The target is a VanZ-like domain-containing protein from Bacteroidota.

Target sequence: MKYFLPAIVLTLLIAYFSTRGGVSLPVDLMSIDKLEHFFAYFGLAVTFLWGFWKIARLTNRTAWIVFFCCSLYGFGLEIIQYAYFPDRFFELLDIVANICGAFAGLYLFRFFVNKTS

Starting binder sequence: NEISEEEKEEAKEMLAFMKKVLKILKELAQEVIKTVDHHPDLSPEEKEQIKEAAKILISMLEVFKELLDEEAQ

Here is the predicted structure of the unmutated complex.
């Protein structure tokens, strides 16, 4: 688990902040919230990919599995937030930001691996 | 360049962690479907949207749990 500790920690952090009772911010929440979604899922994808790369299991199959699992994790947490935290708004753009972050992580990490091989 | 026994075990452990997370999400989504009708602050339309999204999520989670099992072998 040593190579996957960052991914596990980030998984738990995302779950914590996604299920935490919301604190209303008076500023532009849409811009900040979308950046949080993008970079959280970007980091999640990269940390999982890094772990598989360190153990020589990074293949096209495992890379796509990581991407889709991150996307499903984000989708599931958005449903839970909307269902259990009525002050939270269900926004399709949050799901899009999650997917875009995970895909950017997939693309950039694979690019770096190809460049350093 | 063969994967060592330690690296094979770490891969299996991580795939098991990912599968456990998906299982928990599936269980929560099933609970949402059972309980959302009793939510006092949601409109009937919102309740149906949540249930439909949760059903889609459950179907996708079942597919990916199987894919994780295959990768762990």
């Amino acid at each position: 688990m040593k190579y996957f500790l960052p991914a596990i920690v980030l998984t738990l952090l995302i779950a914590y902040f996604s299920t935490r009772g919301g604190v209303s911010l008076p500023v532009d929440l849409m811009s900040i919230d979308k950046l949080e979604h993008f970079f959280a899922y970007f980091g999640l994808a990269v940390t999982f990919l890094w772990g598989f790369w360190k153990i020589a299991r990074l293949t096209n199959r495992t890379a796509w599995i990581v991407f889709f699992c991150c996307s499903l994790y984000g989708f599931g947490l958005e449903i839970i937030q909307y269902a259990y935290f009525p002050d939270r708004f269900f926004e399709l753009l949050d799901i899009v930001a999650n997917i875009c972050g995970a895909f950017a992580g997939l693309y950039l990490f694979r690019f770096f691996v190809n460049k350093t091989s | 360049n063969e994967i060592s026994e330690e690296e094979k075990e770490e891969a299996k452990e991580m795939l098991a962690f990912m599968k456990k997370v998906l299982k928990i999400l599936k269980e929560l989504a099933q609970e949402v479907i059972k309980t959302v009708d009793h939510h006092p602050d949601l409109s009937p339309e919102e309740k149906e949207q949540i249930k439909e999204a949760a059903k889609i999520l459950i179907s996708m989670l079942e597919v990916f749990k199987e894919l994780l099992d295959e990768e762990a072998q």

Every structure and every effect on binding described here is computed, not measured.

Q: Would E13A with M18L be considered an affinity-maturing change to the starting binder?

A: No, it erodes predicted affinity. Both replacements sit in the binder's first helix. A13 still touches target M1, as E13 does. M18 reaches target F48, F52, V66 and C69, whereas L18 keeps only F48 and C69. A branched leucine may fit this hydrophobic patch less well than a flexible methionine, though the replacements are not tested separately. The starting design remains the current lead.

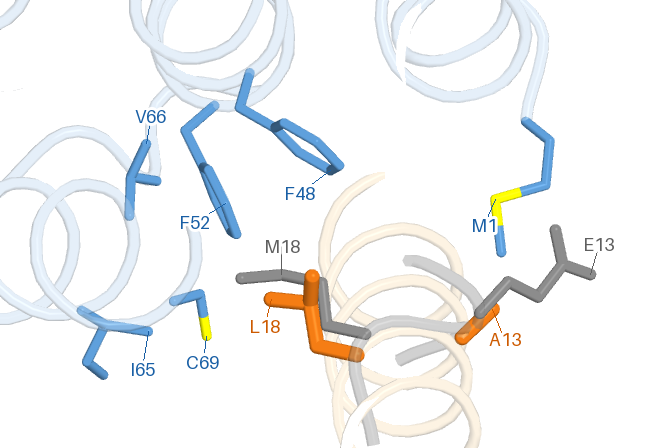
M18L and E13A with target M1, F48, F52, V66 and C69, showing old side chains in gray, new ones in orange and target residues in blue. Only one of the repeated predictions is pictured each time, with dashes for its possible hydrogen bonds; only those that persist from model to model count as bonds in the text.

Q: If L15P, F17Y, F64M and L68A were adopted, would they be worth keeping for binding purposes?

A: No, predicted binding declines steeply, and the variant cannot be placed reliably on the target. In the current lead, L15 touches target F52, F17 touches I8 and T11, and the second helix's F64 and L68 meet around C69. Proline disrupts helical hydrogen bonding, making L15P a plausible culprit, but the blame cannot be assigned. None is kept.

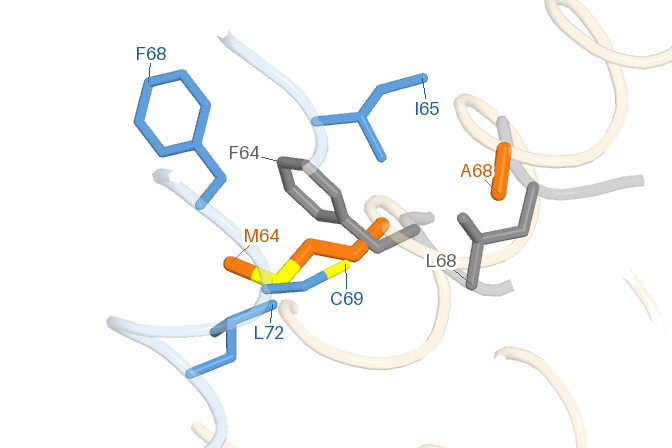
F64M and L68A, laid onto the earlier design's pose, with target I65, F68, C69 and L72.

Q: Explain what A11K, V21Y and L61F do to the binding of the binder.

A: They greatly impair predicted binding, leaving no trustworthy model of the complex. In the current lead, A11 lies against target R57, V21 against Y73 and L61 against L72. Lysine might be repelled by the arginine, and tyrosine might be too bulky for valine's place, but both are inferences. The variant is dropped.

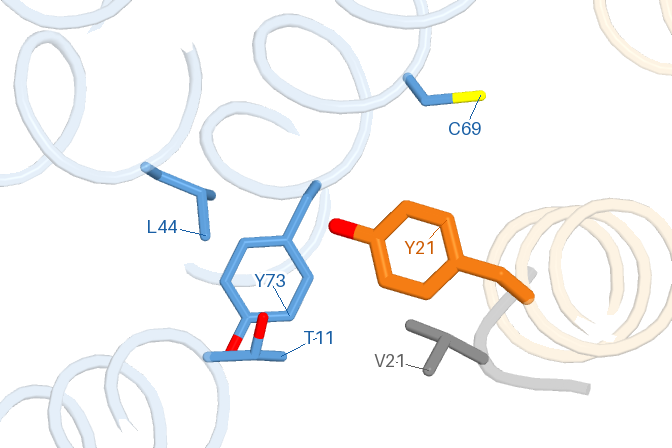
V21Y with target T11, L44, C69 and Y73.

Q: Would F17M with L57M count as affinity-maturing?

A: No, predicted affinity falls sharply, and no dependable binding position emerges. The binder's F17 normally rests on target I8 and T11, and its L57 on F75, G76 and I79. Methionine keeps both positions hydrophobic, so the old contacts do not explain so large a loss. The current lead stands.

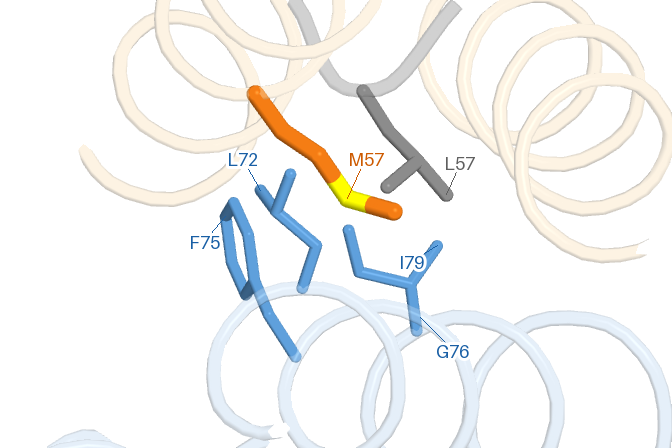
L57M with target L72, F75, G76 and I79.

Q: If T35L and E71D were adopted, would they be worth keeping for binding?

A: No, predicted binding declines. The binder's T35 only grazes target Y84, and L35 finds no lasting contact. E71, at the end of the second helix, forms salt bridges with target R57 and R61, hydrogen-bonds to R57 through its backbone, and touches T62 and I65. D71 keeps only R61. Aspartate has the same charge but less reach, which probably matters here. Neither is kept.

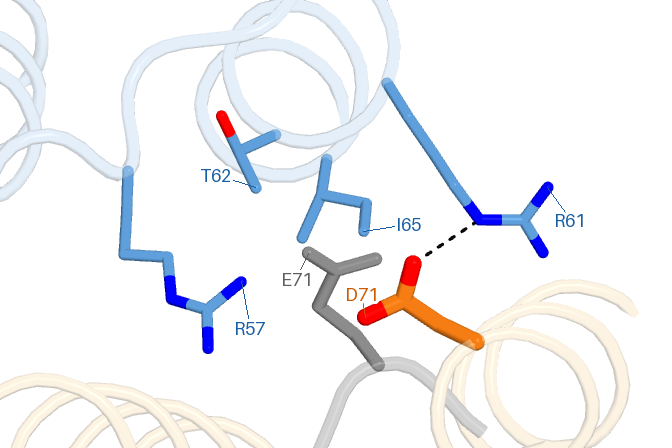
E71D with target R57, R61, T62 and I65.

Q: Explain what E10Q and L25Y do to binding.

A: They severely impair predicted binding, and the binder's placement becomes uncertain. In the current lead, E10 hydrogen-bonds to the backbone of target M1 and touches I55, while L25 lies over Y73 and G76. Glycine lets a neighboring helix approach closely, so a tyrosine ring may not fit there, although the lost charge at position 10 could also contribute. Both are discarded.

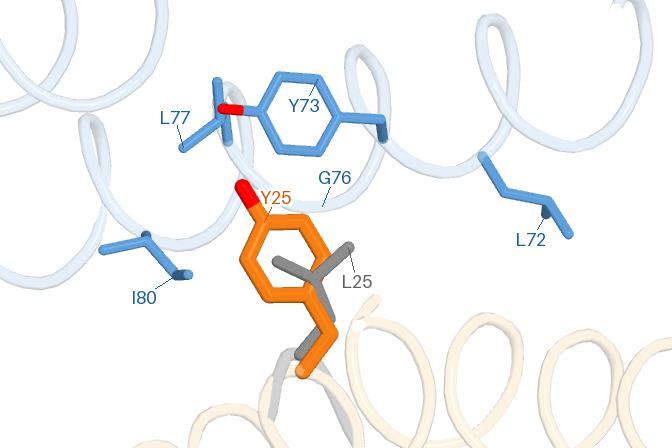
L25Y with target L72, Y73, G76, L77 and I80.

Q: Would E7L, E10Y, L57P and L67E together be considered affinity-maturing?

A: No, they heavily erode predicted affinity and yield no credible bound arrangement. In the current lead, E7 and E10 touch target I55, L67 brushes R61 and I65, and L57 covers F75, G76 and I79. A proline in the middle of the second helix is the likeliest problem, though it is not isolated. The current lead is unchanged.

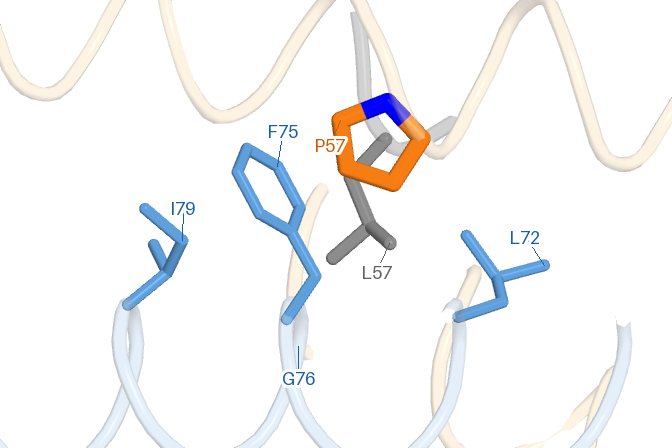
L57P with target L72, F75, G76 and I79.

Q: If E46T and E70D were adopted, would they be worth keeping for binding?

A: Not especially; predicted binding barely changes. At opposite ends of the binder's second helix, E46 hydrogen-bonds to target Y82 and E70 forms a salt bridge with R61. The shorter replacements scarcely reach those partners, while binder L42 gains target P86 and E71 settles against R61. The lost polar links seem dispensable, or else compensated. The variant is not adopted.

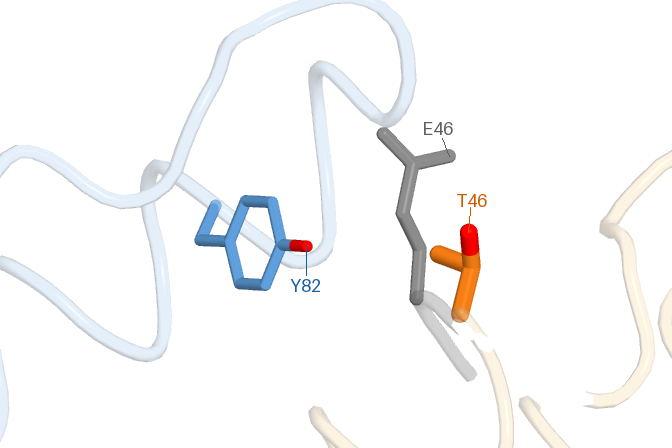
E46T with target Y82.

Q: Explain what E7G, V36I, A53L and L57F do to binding.

A: They enhance predicted binding. In the binder's second helix, L53 keeps alanine's contacts with target F75 and I79 and adds F90, while F57 adds L72 to F75, G76 and I79. In the first helix, I36 newly reaches target A83, and G7 largely gives up I55. Fuller coverage of a hydrophobic surface probably helps, though no single replacement can be credited. All four carry forward as the current lead.

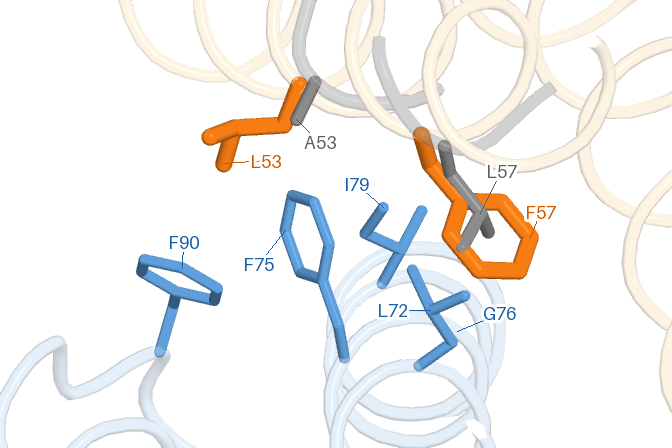
L57F and A53L with target L72, F75, G76, I79 and F90.

Q: Would V32Y with E71L be considered an affinity-maturing change?

A: No, predicted affinity drops drastically, with no reliable model of the bound variant. In the current lead, V32 nestles against target A83 and Y84, and E71 pairs with R61 while touching T62 and I65. Leucine cannot form that salt bridge, and tyrosine may crowd the space valine fills. Neither is kept.

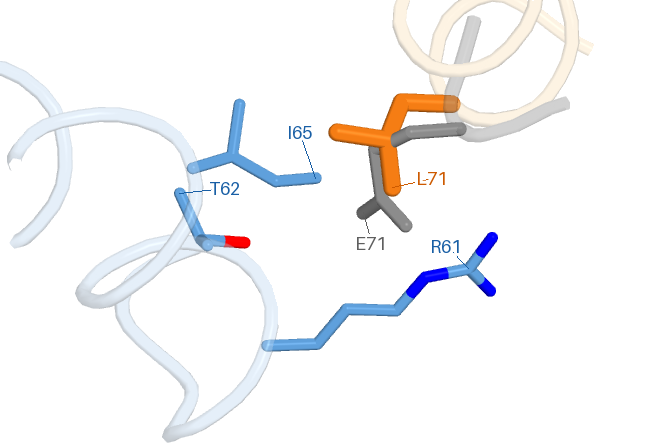
E71L with target R61, T62 and I65.

Q: If F17L, L42K, I50T and F57D were adopted, would they be worth keeping for binding?

A: Not especially; predicted binding is about the same. L17 loses phenylalanine's hold on target I8, T11 and F48. D57 keeps F75 and I79 but loses L72 and G76, and T50 still touches Y82 and A83. In the binder's loop, K42 gains a hydrogen bond to the backbone of target Y82. That may offset some losses, but the contacts do not really explain why aspartate is tolerated on so hydrophobic a surface. The current lead stays.

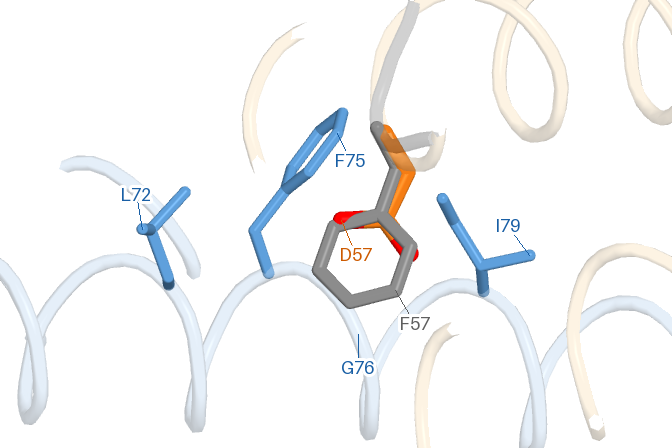
F57D with target L72, F75, G76 and I79.

Q: Explain what L28I, Q49I and F57N do to binding.

A: They impair predicted binding. I28 touches target I80 just as leucine does, but I49 loses glutamine's hydrogen bond to Y82, and N57 lets go of L72 and G76. Binder L22 also loses target L72 and Y73. Since the variant with D57 holds level despite similar losses, position 57 alone may not account for the decline. All three are dropped.

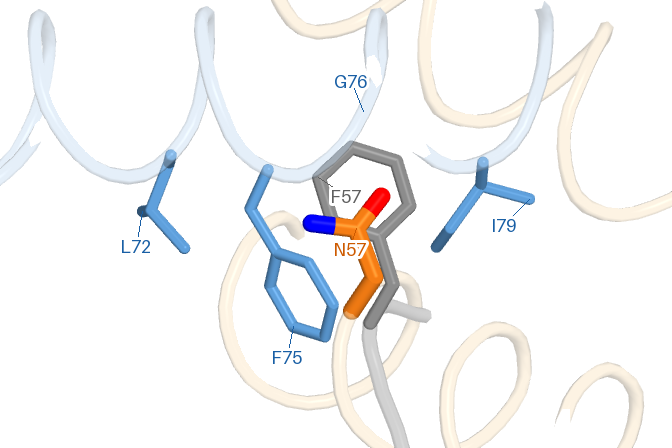
F57N with target L72, F75, G76 and I79.

Q: Would E10L, L53M and F64W together count as affinity-maturing?

A: No, they erode predicted affinity. M53 and W64 keep their predecessors' partners, so the larger ring at binder position 64 reaches nothing beyond target I65, F68, C69 and L72. L10 still touches target M1 but cannot hydrogen-bond to its backbone. Elsewhere, binder M14 loses target F52, and E70 loses its salt bridge with R61. The lost bond or a shift caused by tryptophan's bulk could be responsible. None is kept.

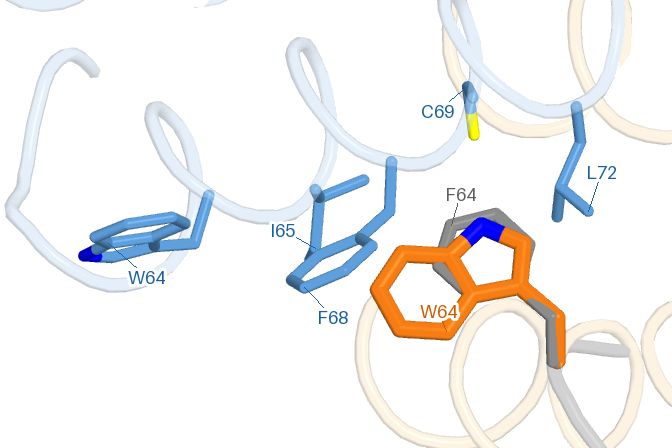
F64W in the binder with the target's W64, I65, F68, C69 and L72.

Q: If L42K and F64M were adopted, would they be worth keeping for binding?

A: Yes, predicted binding improves. The loop's L42 hardly reaches the target, whereas K42 hydrogen-bonds to the backbone of Y82, F85 and R88. Lysine's amino group suits the carbonyl oxygens exposed where a helix ends. M64 keeps target I65, F68, C69 and L72, and binder L15 and M18 regain F52. Each replacement has appeared in an earlier variant that brings no gain, so context evidently matters. This pair joins the current lead.

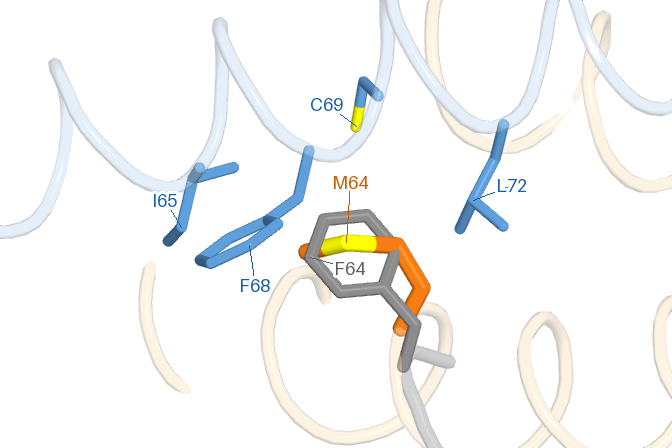
F64M with target I65, F68, C69 and L72.

Q: Explain what V21H, K42E, F57W and L68W do to binding.

A: They strongly impair predicted binding. E42 cannot donate lysine's hydrogen bonds and only touches target P86. H21 barely reaches target T11 and Y73, where valine sits snugly. W57 adds a hydrogen bond to the backbone of target L72, and W68 adds I65, but the losses at binder positions 21 and 42 plausibly outweigh these gains. The variant is discarded.

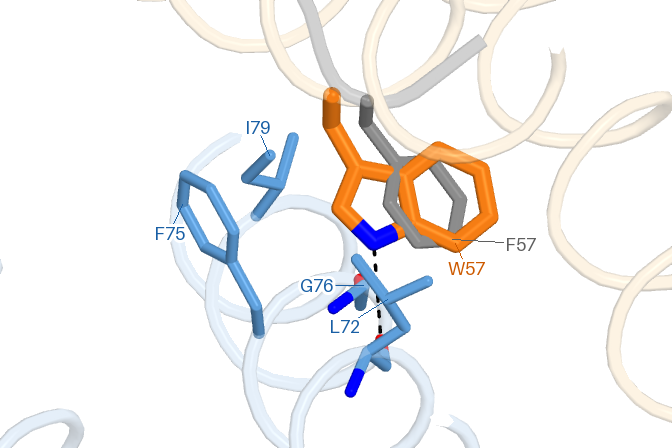
F57W with target L72, F75, G76 and I79.

Q: Would K8P, E13Y, M14F and L25A be considered affinity-maturing?

A: No, predicted affinity erodes badly. All four lie in the binder's first helix. P8 leaves target R57, Y13 barely meets M1, F14 loses methionine's contact with I8, and A25 no longer reaches Y73. Binder A11 and L15 also lose target F52. Proline may distort the helix while alanine leaves a gap, but their effects cannot be separated. The current lead holds.

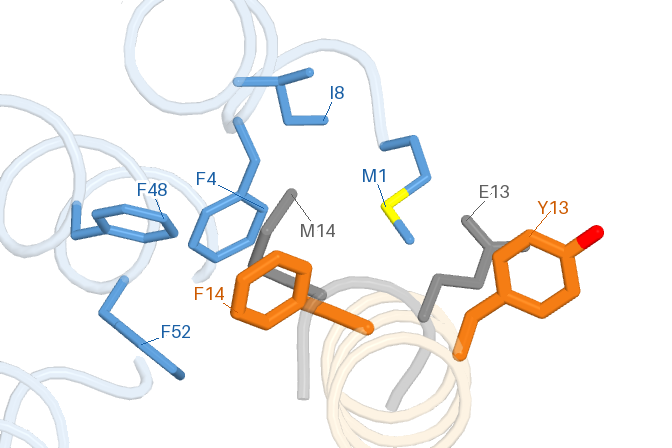
M14F and E13Y with target M1, F4, I8, F48 and F52.

Q: If K8R, E10D and E46M were adopted, would they be worth keeping for binding?

A: Not especially; predicted binding hardly moves. R8 keeps a positive charge beside target R57, so it is probably no better a partner than lysine. D10 preserves the hydrogen bond to the backbone of target M1 but loses I55, and M46 rests on Y82 as glutamate does. Little changes chemically at the interface, and none is adopted.

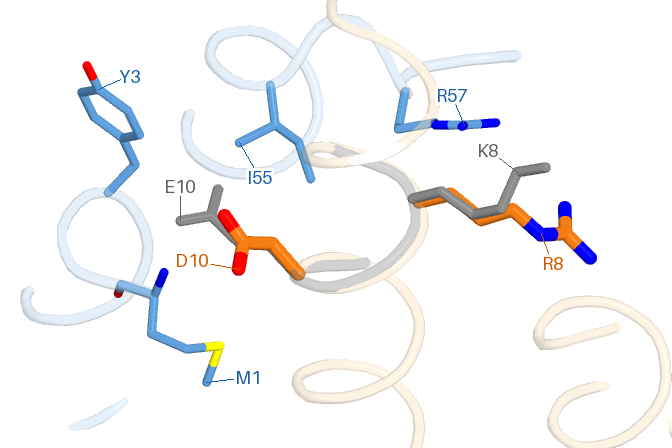
E10D and K8R with target M1, Y3, I55 and R57.

Q: Explain what K8E, V32I and L61F do to binding.

A: They enhance predicted binding. E8 replaces a like charge beside target R57 with a salt bridge. I32, only slightly larger than valine, keeps target A83 and Y84 and adds I80. F61 has less contact with target L72 than leucine does, so the charge pairing and extra packing are the likelier sources of the gain, though neither is isolated. All three enter the current lead.

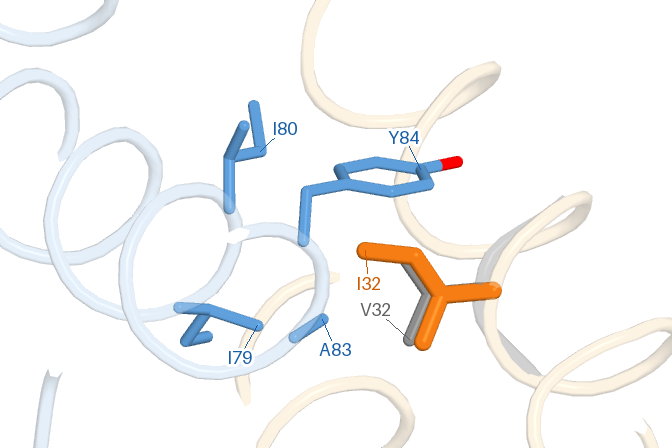
V32I with target I79, I80, A83 and Y84.

Q: Would A11S, L67Q and E71Y together be considered affinity-maturing?

A: No, they erode predicted affinity. S11 loses alanine's contact with target F52, and Q67 remains marginal to the interface. Y71 still lies against target R61, T62 and I65 but loses the salt bridge to R61 and the hydrogen bond to T62. As with aspartate and leucine, this suggests that position 71 benefits from both glutamate's charge and its length. None is kept.

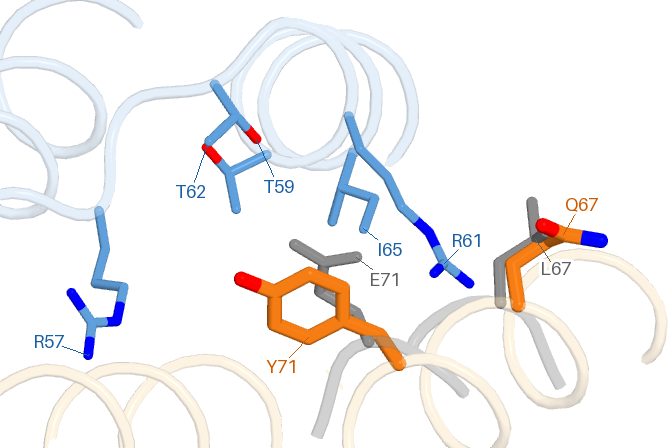
E71Y and L67Q with target R57, T59, R61, T62 and I65.

The best design overall carries E7G, K8E, V32I, V36I, L42K, A53L, L57F, L61F and F64M. It is predicted to bind far better than the starting design, with a confidently modelled interface.

Final binder sequence: NEISEEGEEEAKEMLAFMKKVLKILKELAQEIIKTIDHHPDKSPEEKEQIKELAKIFISMFEVMKELLDEEAQ

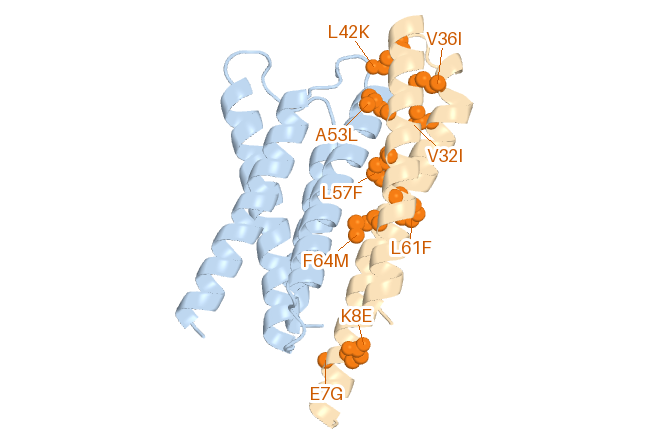
The whole final complex, with the target in pale blue, the binder in pale orange and side chains that differ from the start as orange spheres.

Q: What does this target want from a binder?

A: The predictions favor two helices presenting a long hydrophobic face, with the caveat that every variant combines several replacements. On the binder's first helix, flexible M14 and M18 cover the patch around target F48 and F52, while medium-sized aliphatic residues at 21, 25, 28 and 32 follow the target from Y73 to Y84. On the second, L53 and F57 cover the region around target F75 and I79, and M64 lies against F68 and L72. Position 57 is not strictly hydrophobic, since one variant tolerates aspartate there.

Around that face, the predictions favor glutamate at binder positions 8 and 71, opposite target R57 and R61. They also favor an acidic residue at 10 for the backbone of target M1, and lysine at 42 for the backbone of Y82, F85 and R88. Position 46 appears permissive.

The predictions disfavor variants with proline in either helix, rings at 21, 25 or 32, alanine at 25, tryptophan at 57 or 64, glutamate at 42, or the loss of glutamate at 71.